The binding site on this rhodanese-related sulfurtransferase from Gammaproteobacteria sets greasy side chains among charges of both signs, across helices and loops. A nanobody must cover the nonpolar surface while accommodating polar groups that are costly to take out of water. Every structure and binding outcome here is computed, and none comes from measurement.

Target sequence: MTRFARRTFHDIRAALLDSREVALVDVREEDPFAQAHPLFAANLPLSKLELEVFARIPRRDTAITLYDDGEGLAQIAAQRLVDFGYLDVALLDGCLAGWRETGGGTHGFFVI

Starting nanobody: EVQLVESGGGLVQAGGSLRLSCVASGIMIDDKIMAWYRQPPGNERDWVATIYRDLTAYADSVKGRFTVSRDNAKNTLYLQMNSLEPEDTATYYCWDYLRDIWGQGTLVTVSS

Modelled complex:
């Protein structure tokens, strides 16, 4: 089983503020995504990954950070993306729940 | 009507093994995202393992001891639990991620 690098909310915010090309990808279904998600996240459900990822993220060297809400979907999606030849695949440290506890309640995510 | 029915729970001594089954009816599970969760007495439901096609992911607390699998001919999801510890005591549920359907649960009690 492949271990994946982890990225924090602060790593992703820093990359976005520095205009670096990163993809923050929610692999949950559309309904959970619509209910609550980080700003700048894109939704690419695990169930549709094989159909859509090559068009949505055409470069194999894009820095991809995947997250879910603790369902194990991101780990599976990460394995699939590595199998497809994506070179820089990481998981969001703490999943969406940890991100909410850090960013949403402390103003760290959207303002700073 | 889609139904998931868990079985195979019971009382087992620490260090022992159990195999849980989740029989699905009304859907085929062979290409679905399926998961096991558990709810320890008096606690919240915790993620255990997820399977999608040939890929699996596990919670850190069960990695190396538990194995999720499925038998497509029997339309059945399995959780093989080895090296059981008292902390594994819980009601175990299977979950169809996309339909958000849960089984009724099967109780596992691990005695020291």
């Amino acid at each position: 089983m492949t271990r994946f690098a982890r990225r924090t909310f602060h790593d992703i915010r820093a990359a976005l503020l520095d205009s670096r090309e990163v993809a923050l990808v929610d692999v949950r279904e559309e309904d959970p995504f619509a209910q609550a998600h980080p700003l700048f996240a894109a939704n690419l459900p695990l169930s549709k990954l094989e159909l859509e990822v090559f068009a949505r993220i055409p470069r194999r060297d894009t820095a991809i950070t995947l997250y879910d809400d603790g369902e194990g979907l991101a780990q599976i999606a990460a394995q699939r993306l590595v199998d497809f030849g994506y070179l820089d695949v990481a998981l969001l440290d703490g999943c969406l729940a940890g991100w909410r506890e850090t960013g949403g309640g402390t103003h760290g995510f959207f303002v700073i | 009507e889609v139904q998931l029915v868990e079985s195979g729970g019971g009382l087992v001594q620490a260090g022992g093994s159990l195999r849980l089954s989740c029989v699905a009816s009304g859907i085929m599970i062979d290409d679905k995202i399926m998961a096991w969760y558990r709810q320890p007495p008096g606690n919240e439901r915790d993620w255990v393992a997820t399977i999608y096609r040939d890929l699996t992911a596990y919670a850190d607390s069960v990695k190396g001891r538990f194995t999720v699998s499925r038998d497509n001919a029997k339309n059945t999801l399995y959780l093989q639990m080895n090296s059981l510890e008292p902390e594994d005591t819980a009601t175990y549920y299977c979950w169809d991620y996309l339909r958000d359907i849960w089984g009724q649960g099967t109780l596992v009690t691990v005695s020291s």

Numbering runs sequentially along each chain, not by an antibody scheme. Target residues are labelled as such, and all others belong to the nanobody. Each mutant is compared with the working design, the best so far, which is initially the starting nanobody.

## Mutant 1: Thr56 and Tyr58

Isoleucine in place of Thr56 and valine in place of Tyr58, both in CDR2, leave predicted binding essentially unchanged. Thr56 only grazes target Ile76, while Ile56 makes a backbone hydrogen bond to target Gln79. Position 58 brushes target Gln75 with either side chain. Both positions seem peripheral, and neither edit is kept.

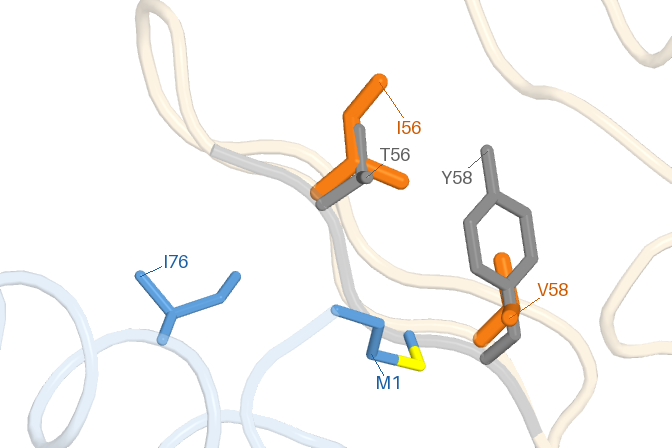
Ile56 and Val58 with target Met1 and Ile76, with old side chains gray, new ones orange and target residues blue. Dashes in these pictures mark polar contacts in a single prediction; the text goes by what most predictions agree on, which may be fewer bonds.

## Mutant 2: Ile33 and Ile51

Leucine in place of Ile33 (CDR1), with alanine in place of Ile51 (CDR2), is computed to be strongly unfavorable. Ile33 rests on target Leu46 and Leu73, whereas Ile51 scarcely reaches target Ile76. The mutant cannot be placed reliably. Altered branching may spoil the fit at 33, or alanine may leave CDR2 poorly supported.

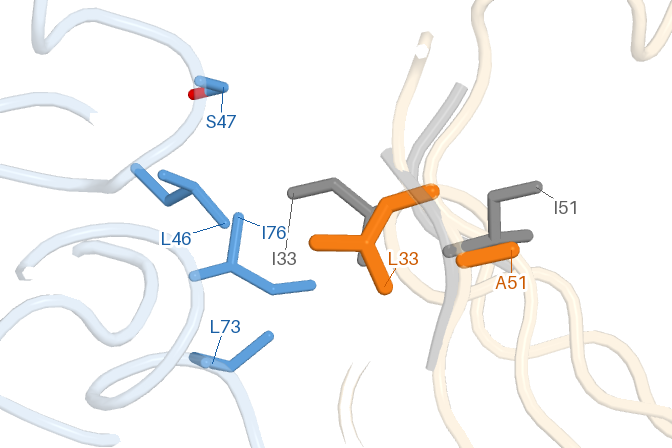
Leu33 and Ala51 with target Leu46, Leu73 and Ile76.

## Mutant 3: Arg53 and Ala57

With lysine in place of Arg53 and leucine in place of Ala57, both in CDR2, predicted binding is much weaker. Arg53 forms a salt bridge with target Glu50 but lies near the like-charged target Arg80. Ala57 nestles against target Gly72, Gln75 and Ile76. No credible complex emerges; since lysine preserves the charge, crowding by leucine is the likelier cause.

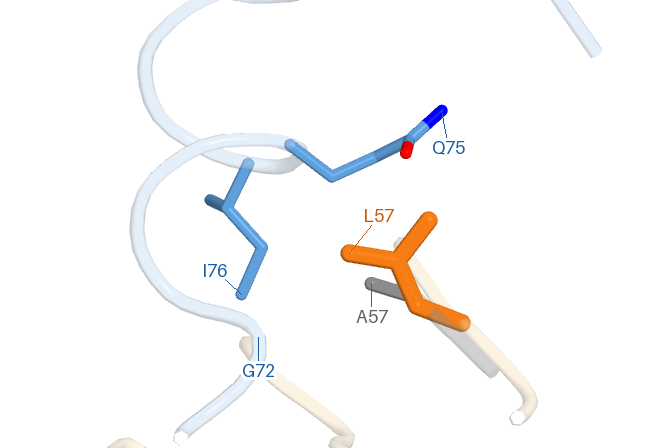
Leu57 with target Gly72, Gln75 and Ile76.

## Mutant 4: Tyr52 and Leu55

Isoleucine in place of Tyr52 and aspartate in place of Leu55, both in CDR2, are expected to reduce affinity sharply. Tyr52 covers target Leu46 and Ile76, and Leu55 lies against target Ile76 and Arg80. The mutant's position is uncertain, but losing a broad ring and bringing a carboxylate toward nonpolar surface could each be costly.

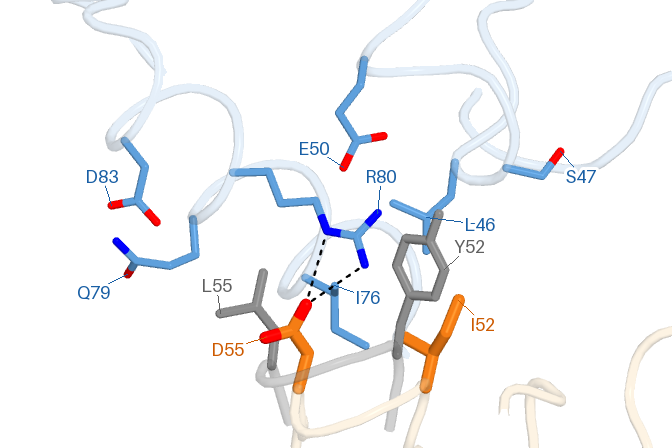
Ile52 and Asp55 with target Leu46, Ile76 and Arg80.

## Mutant 5: Ile51 and Leu55

Methionine in place of Ile51, with phenylalanine in place of Leu55, is computed to be unfavorable. The modelled complex is too uncertain to show what replaces the slight contact of Ile51 with target Ile76, or the fuller packing of Leu55. Both edits stay hydrophobic, suggesting that shape matters too.

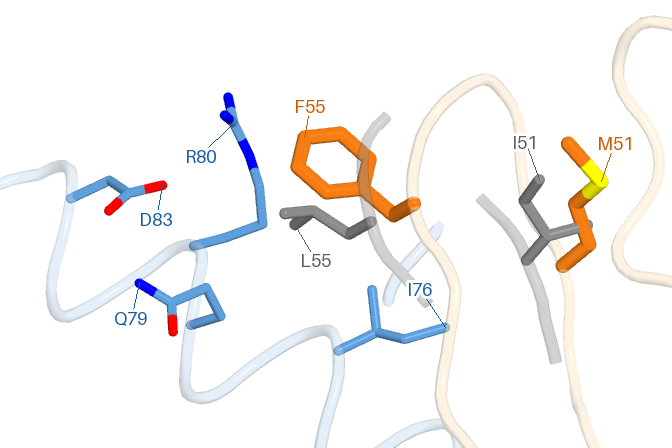
Phe55 and Met51 with target Ile76, Gln79 and Arg80.

## Mutant 6: Arg53 and Tyr58

Predicted binding is stronger with glutamine in place of Arg53 and lysine in place of Tyr58. The salt bridge to target Glu50 goes, but so does the like-charge pairing with target Arg80, to which neutral Gln53 now hydrogen-bonds. Lys58, like tyrosine, only skims target Gln75. Relief of repulsion is a plausible explanation, although the edits are not separated. Both enter the working design.

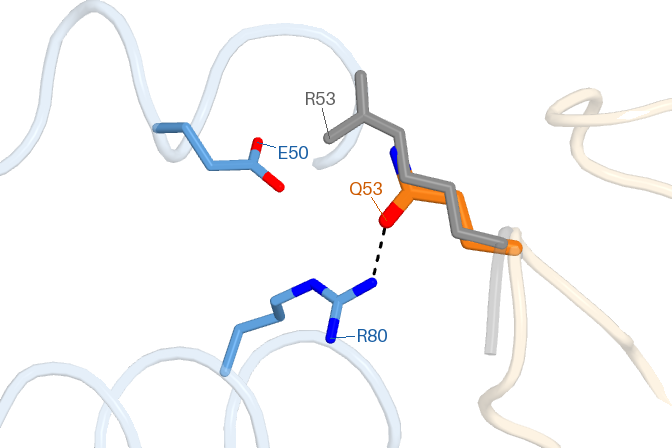
Gln53 with target Glu50 and Arg80.

## Mutant 7: Tyr52 and Ala57

Asparagine in place of Tyr52, with isoleucine in place of Ala57, is expected to reduce affinity greatly. No dependable binding geometry results. A short amide probably cannot cover target Leu46 and Ile76 as the ring does, and isoleucine adds bulk where alanine already meets target Gly72.

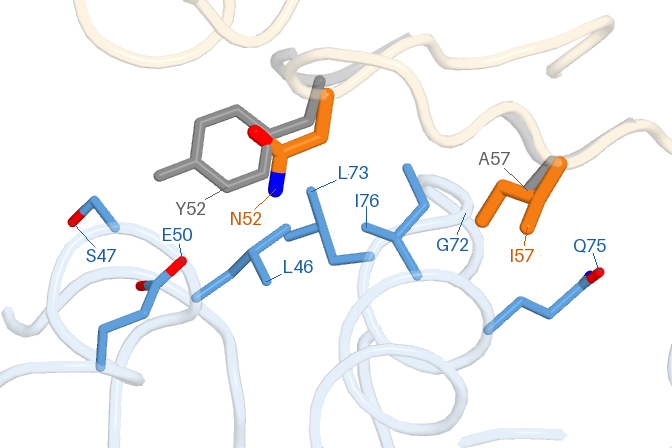
Ile57 and Asn52 overlaid on the earlier design's pose, with target Leu46, Gly72 and Ile76.

## Mutant 8: Tyr52 and Leu55

Arginine in place of Tyr52 and phenylalanine in place of Leu55 make predicted binding far weaker. Both original residues lean on target Ile76, with Leu55 also reaching target Gln79 and Arg80 in the working design. The new contacts cannot be established, but a charge and a rigid ring may both fit this shared surface poorly.

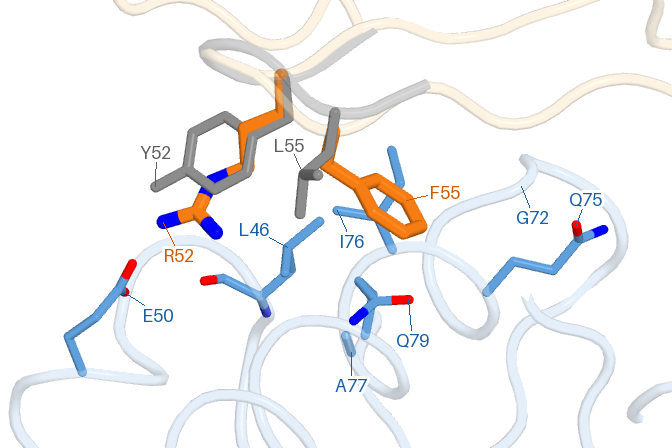
Arg52 and Phe55 overlaid on the earlier design's pose, with target Leu46, Ile76 and Gln79.

## Mutant 9: Leu98

Lysine in place of Leu98, in CDR3, is expected to enhance affinity. Leucine lies against target Glu29, whereas lysine hardly touches it, and Ala57 loses its contact with target Gly72. These contacts do not explain the gain, though a positive charge may suit the acidic neighbourhood. Lys98 is carried forward.

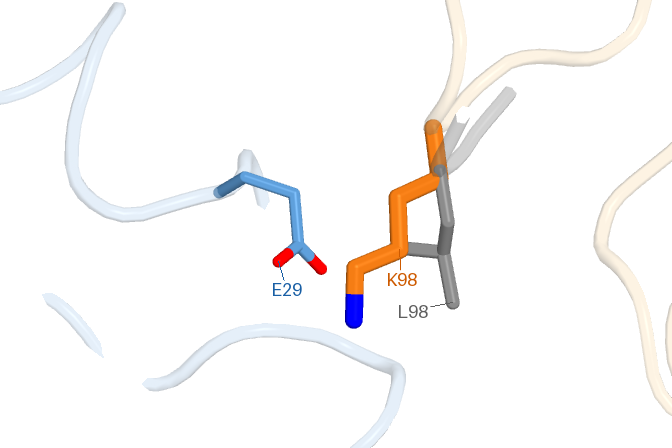
Lys98 with target Glu29.

## Mutant 10: Ile51 and Tyr97

Threonine in place of Ile51, with valine in place of Tyr97 (CDR3), is computed to be favorable. Position 51 stays marginal to target Ile76. Valine retains the packing on target Leu73 but gives up tyrosine's contact with target Glu29, including a hydrogen bond to its backbone. Lys98 now settles against that glutamate and forms a salt bridge.

Elsewhere, Thr50 gains target Gly72, Ile33 exchanges target Leu73 for target Ser47, and Thr56 loses a backbone hydrogen bond to target Gln79. The smaller valine may let the interface reseat, though neither edit is tested alone. Both join the working design.

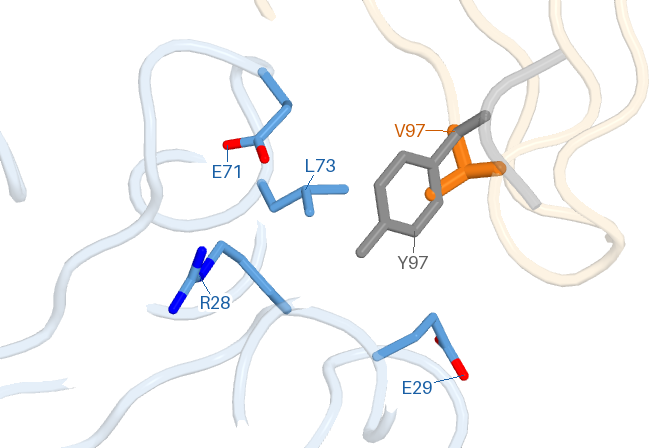
Val97 with target Glu29 and Leu73.

## Mutant 11: Thr50 and Tyr52

Predicted binding is much weaker with isoleucine in place of Thr50 and valine in place of Tyr52. Thr50, in CDR2, hydrogen-bonds to the backbone of target Glu71 and contacts target Gly72 and Ile76. The mutant finds no convincing orientation. Isoleucine has no hydroxyl to offer, and valine is probably too short to span target Leu46 and Ile76.

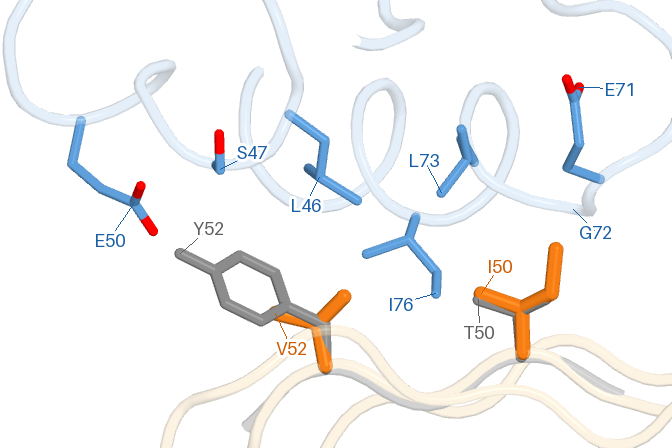
Ile50 and Val52 overlaid on the earlier design's pose, with target Leu46, Glu71 and Ile76.

## Mutant 12: Ala57 and Lys98

Serine in place of Ala57, with leucine in place of Lys98, is computed to be highly unfavorable. Ser57 stays against target Gly72 and hydrogen-bonds to its backbone, but loses alanine's contacts with target Gln75 and Ile76. Leu98 still meets target Glu29, without the salt bridge. Reversing an earlier gain probably contributes, and the new hydrogen bond may not repay the lost packing.

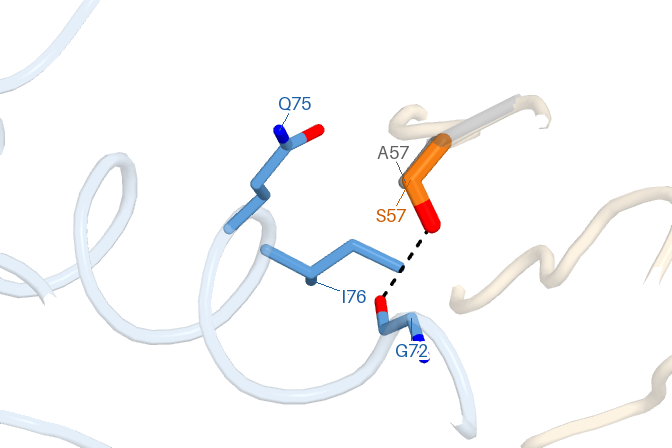
Ser57 with target Gly72, Gln75 and Ile76.

## Mutant 13: Tyr52 and Thr56

Arginine in place of Tyr52 and isoleucine in place of Thr56 are expected to reduce affinity substantially. Arg52 keeps contact with target Leu46, hydrogen-bonds to its backbone and forms a salt bridge with target Glu50. However, it abandons target Ile76, and Asp54 loses its salt bridge to target Arg80. Position 56 just brushes target Met1 either way. Since Ile56 was tolerated in mutant 1, arginine is the likelier cause, despite its added polar bonds.

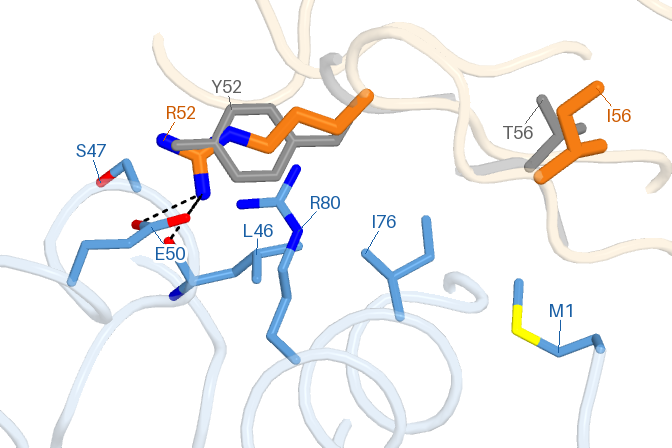
Arg52 and Ile56 with target Met1, Leu46, Glu50 and Ile76.

## Mutant 14: Thr51 and Lys98

With isoleucine in place of Thr51 and glutamate in place of Lys98, predicted binding is about the same. Position 51 loses its faint contact with target Ile76, and Glu98 leaves target Glu29 for target Ser47. Ile33 regains target Leu73, while Thr50 loses target Gly72. The salt bridge thus appears dispensable, perhaps because another polar side chain can find a different partner. The working design stands.

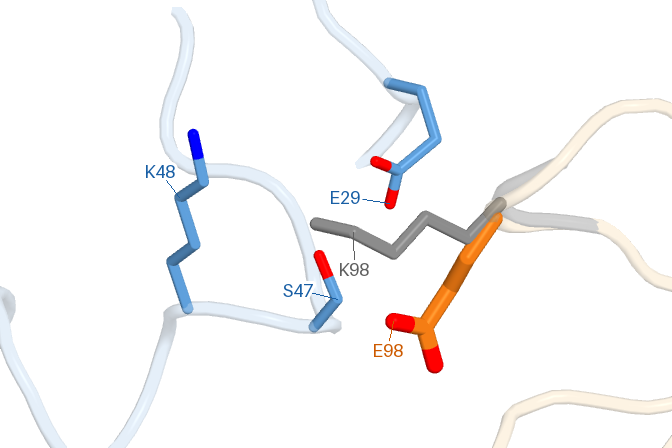
Glu98 with target Glu29, Ser47 and Lys48.

## Mutant 15: Tyr52 and Ala57

Asparagine in place of Tyr52, with leucine in place of Ala57, is computed to be very unfavorable. Both original residues contact target Ile76, and the mutant cannot be positioned with any assurance. As in mutant 7, the pair may leave a gap at 52 while crowding target Gly72 and Gln75 at 57.

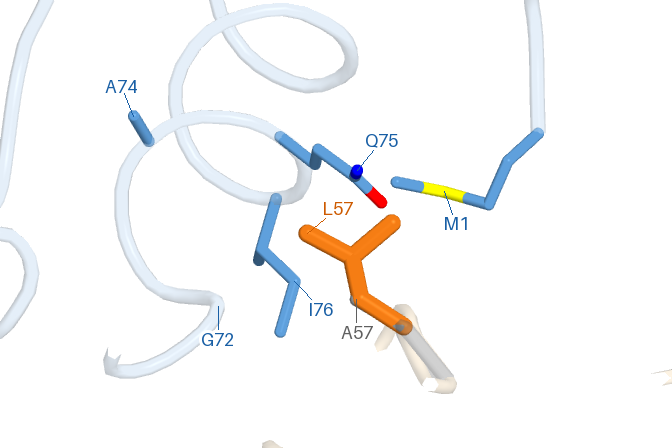
Leu57 overlaid on the earlier design's pose, with target Gly72, Gln75 and Ile76.

## Mutant 16: Thr50 and Lys98

Lysine in place of Thr50 and arginine in place of Lys98 give far weaker predicted binding. No trustworthy complex is obtained. Arginine could in principle still pair with target Glu29, so suspicion falls on the long, charged lysine, which occupies threonine's snug position beside target Glu71, Gly72 and Ile76.

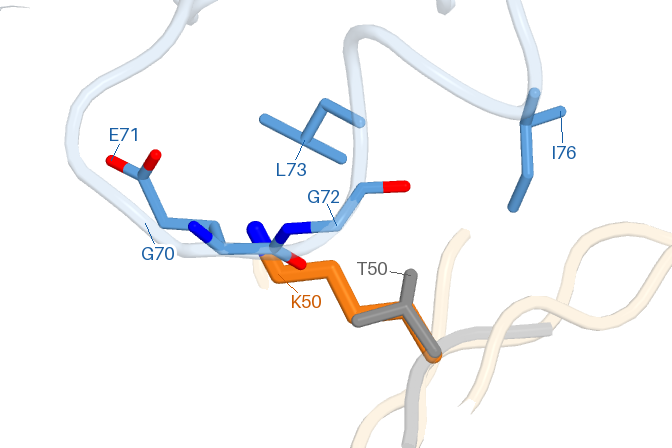
Lys50 overlaid on the earlier design's pose, with target Glu71, Gly72 and Ile76.

## What the target asks of a binder

The best design is mutant 10, carrying Thr51, Gln53, Lys58, Val97 and Lys98. Its predicted binding is much stronger than that of the starting nanobody, and its modelled interface is moderately confident.

Final nanobody: EVQLVESGGGLVQAGGSLRLSCVASGIMIDDKIMAWYRQPPGNERDWVATTYQDLTAKADSVKGRFTVSRDNAKNTLYLQMNSLEPEDTATYYCWDVKRDIWGQGTLVTVSS

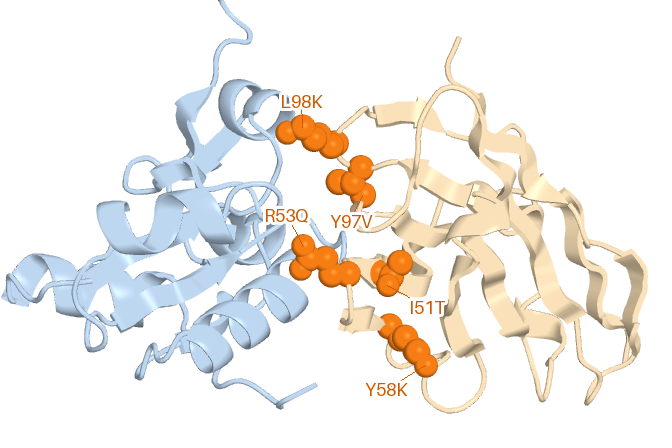
The final complex, with the target pale blue, the nanobody pale orange and side chains that differ from the start as orange spheres.

The predictions favor a closely fitted core around target Leu46, Gly72 and Ile76: isoleucine at 33, a small hydroxyl side chain at 50, an aromatic ring at 52, leucine at 55 and alanine at 57. These preferences are inferred from paired edits. Framework Trp47 and CDR3 Trp95, never varied, flank target Glu71, with Trp47 hydrogen-bonding to its backbone.

Around that core, the predictions favor neutral Gln53 and acidic Asp54 facing target Arg80, compact Val97 on target Leu73, and a charged residue at 98 rather than leucine. Positions 56 and 58 appear more permissive. They argue against enlarging 50 or 57, putting an acid or a ring at 55, and trading the nonpolar coverage of Tyr52 for extra polar bonds.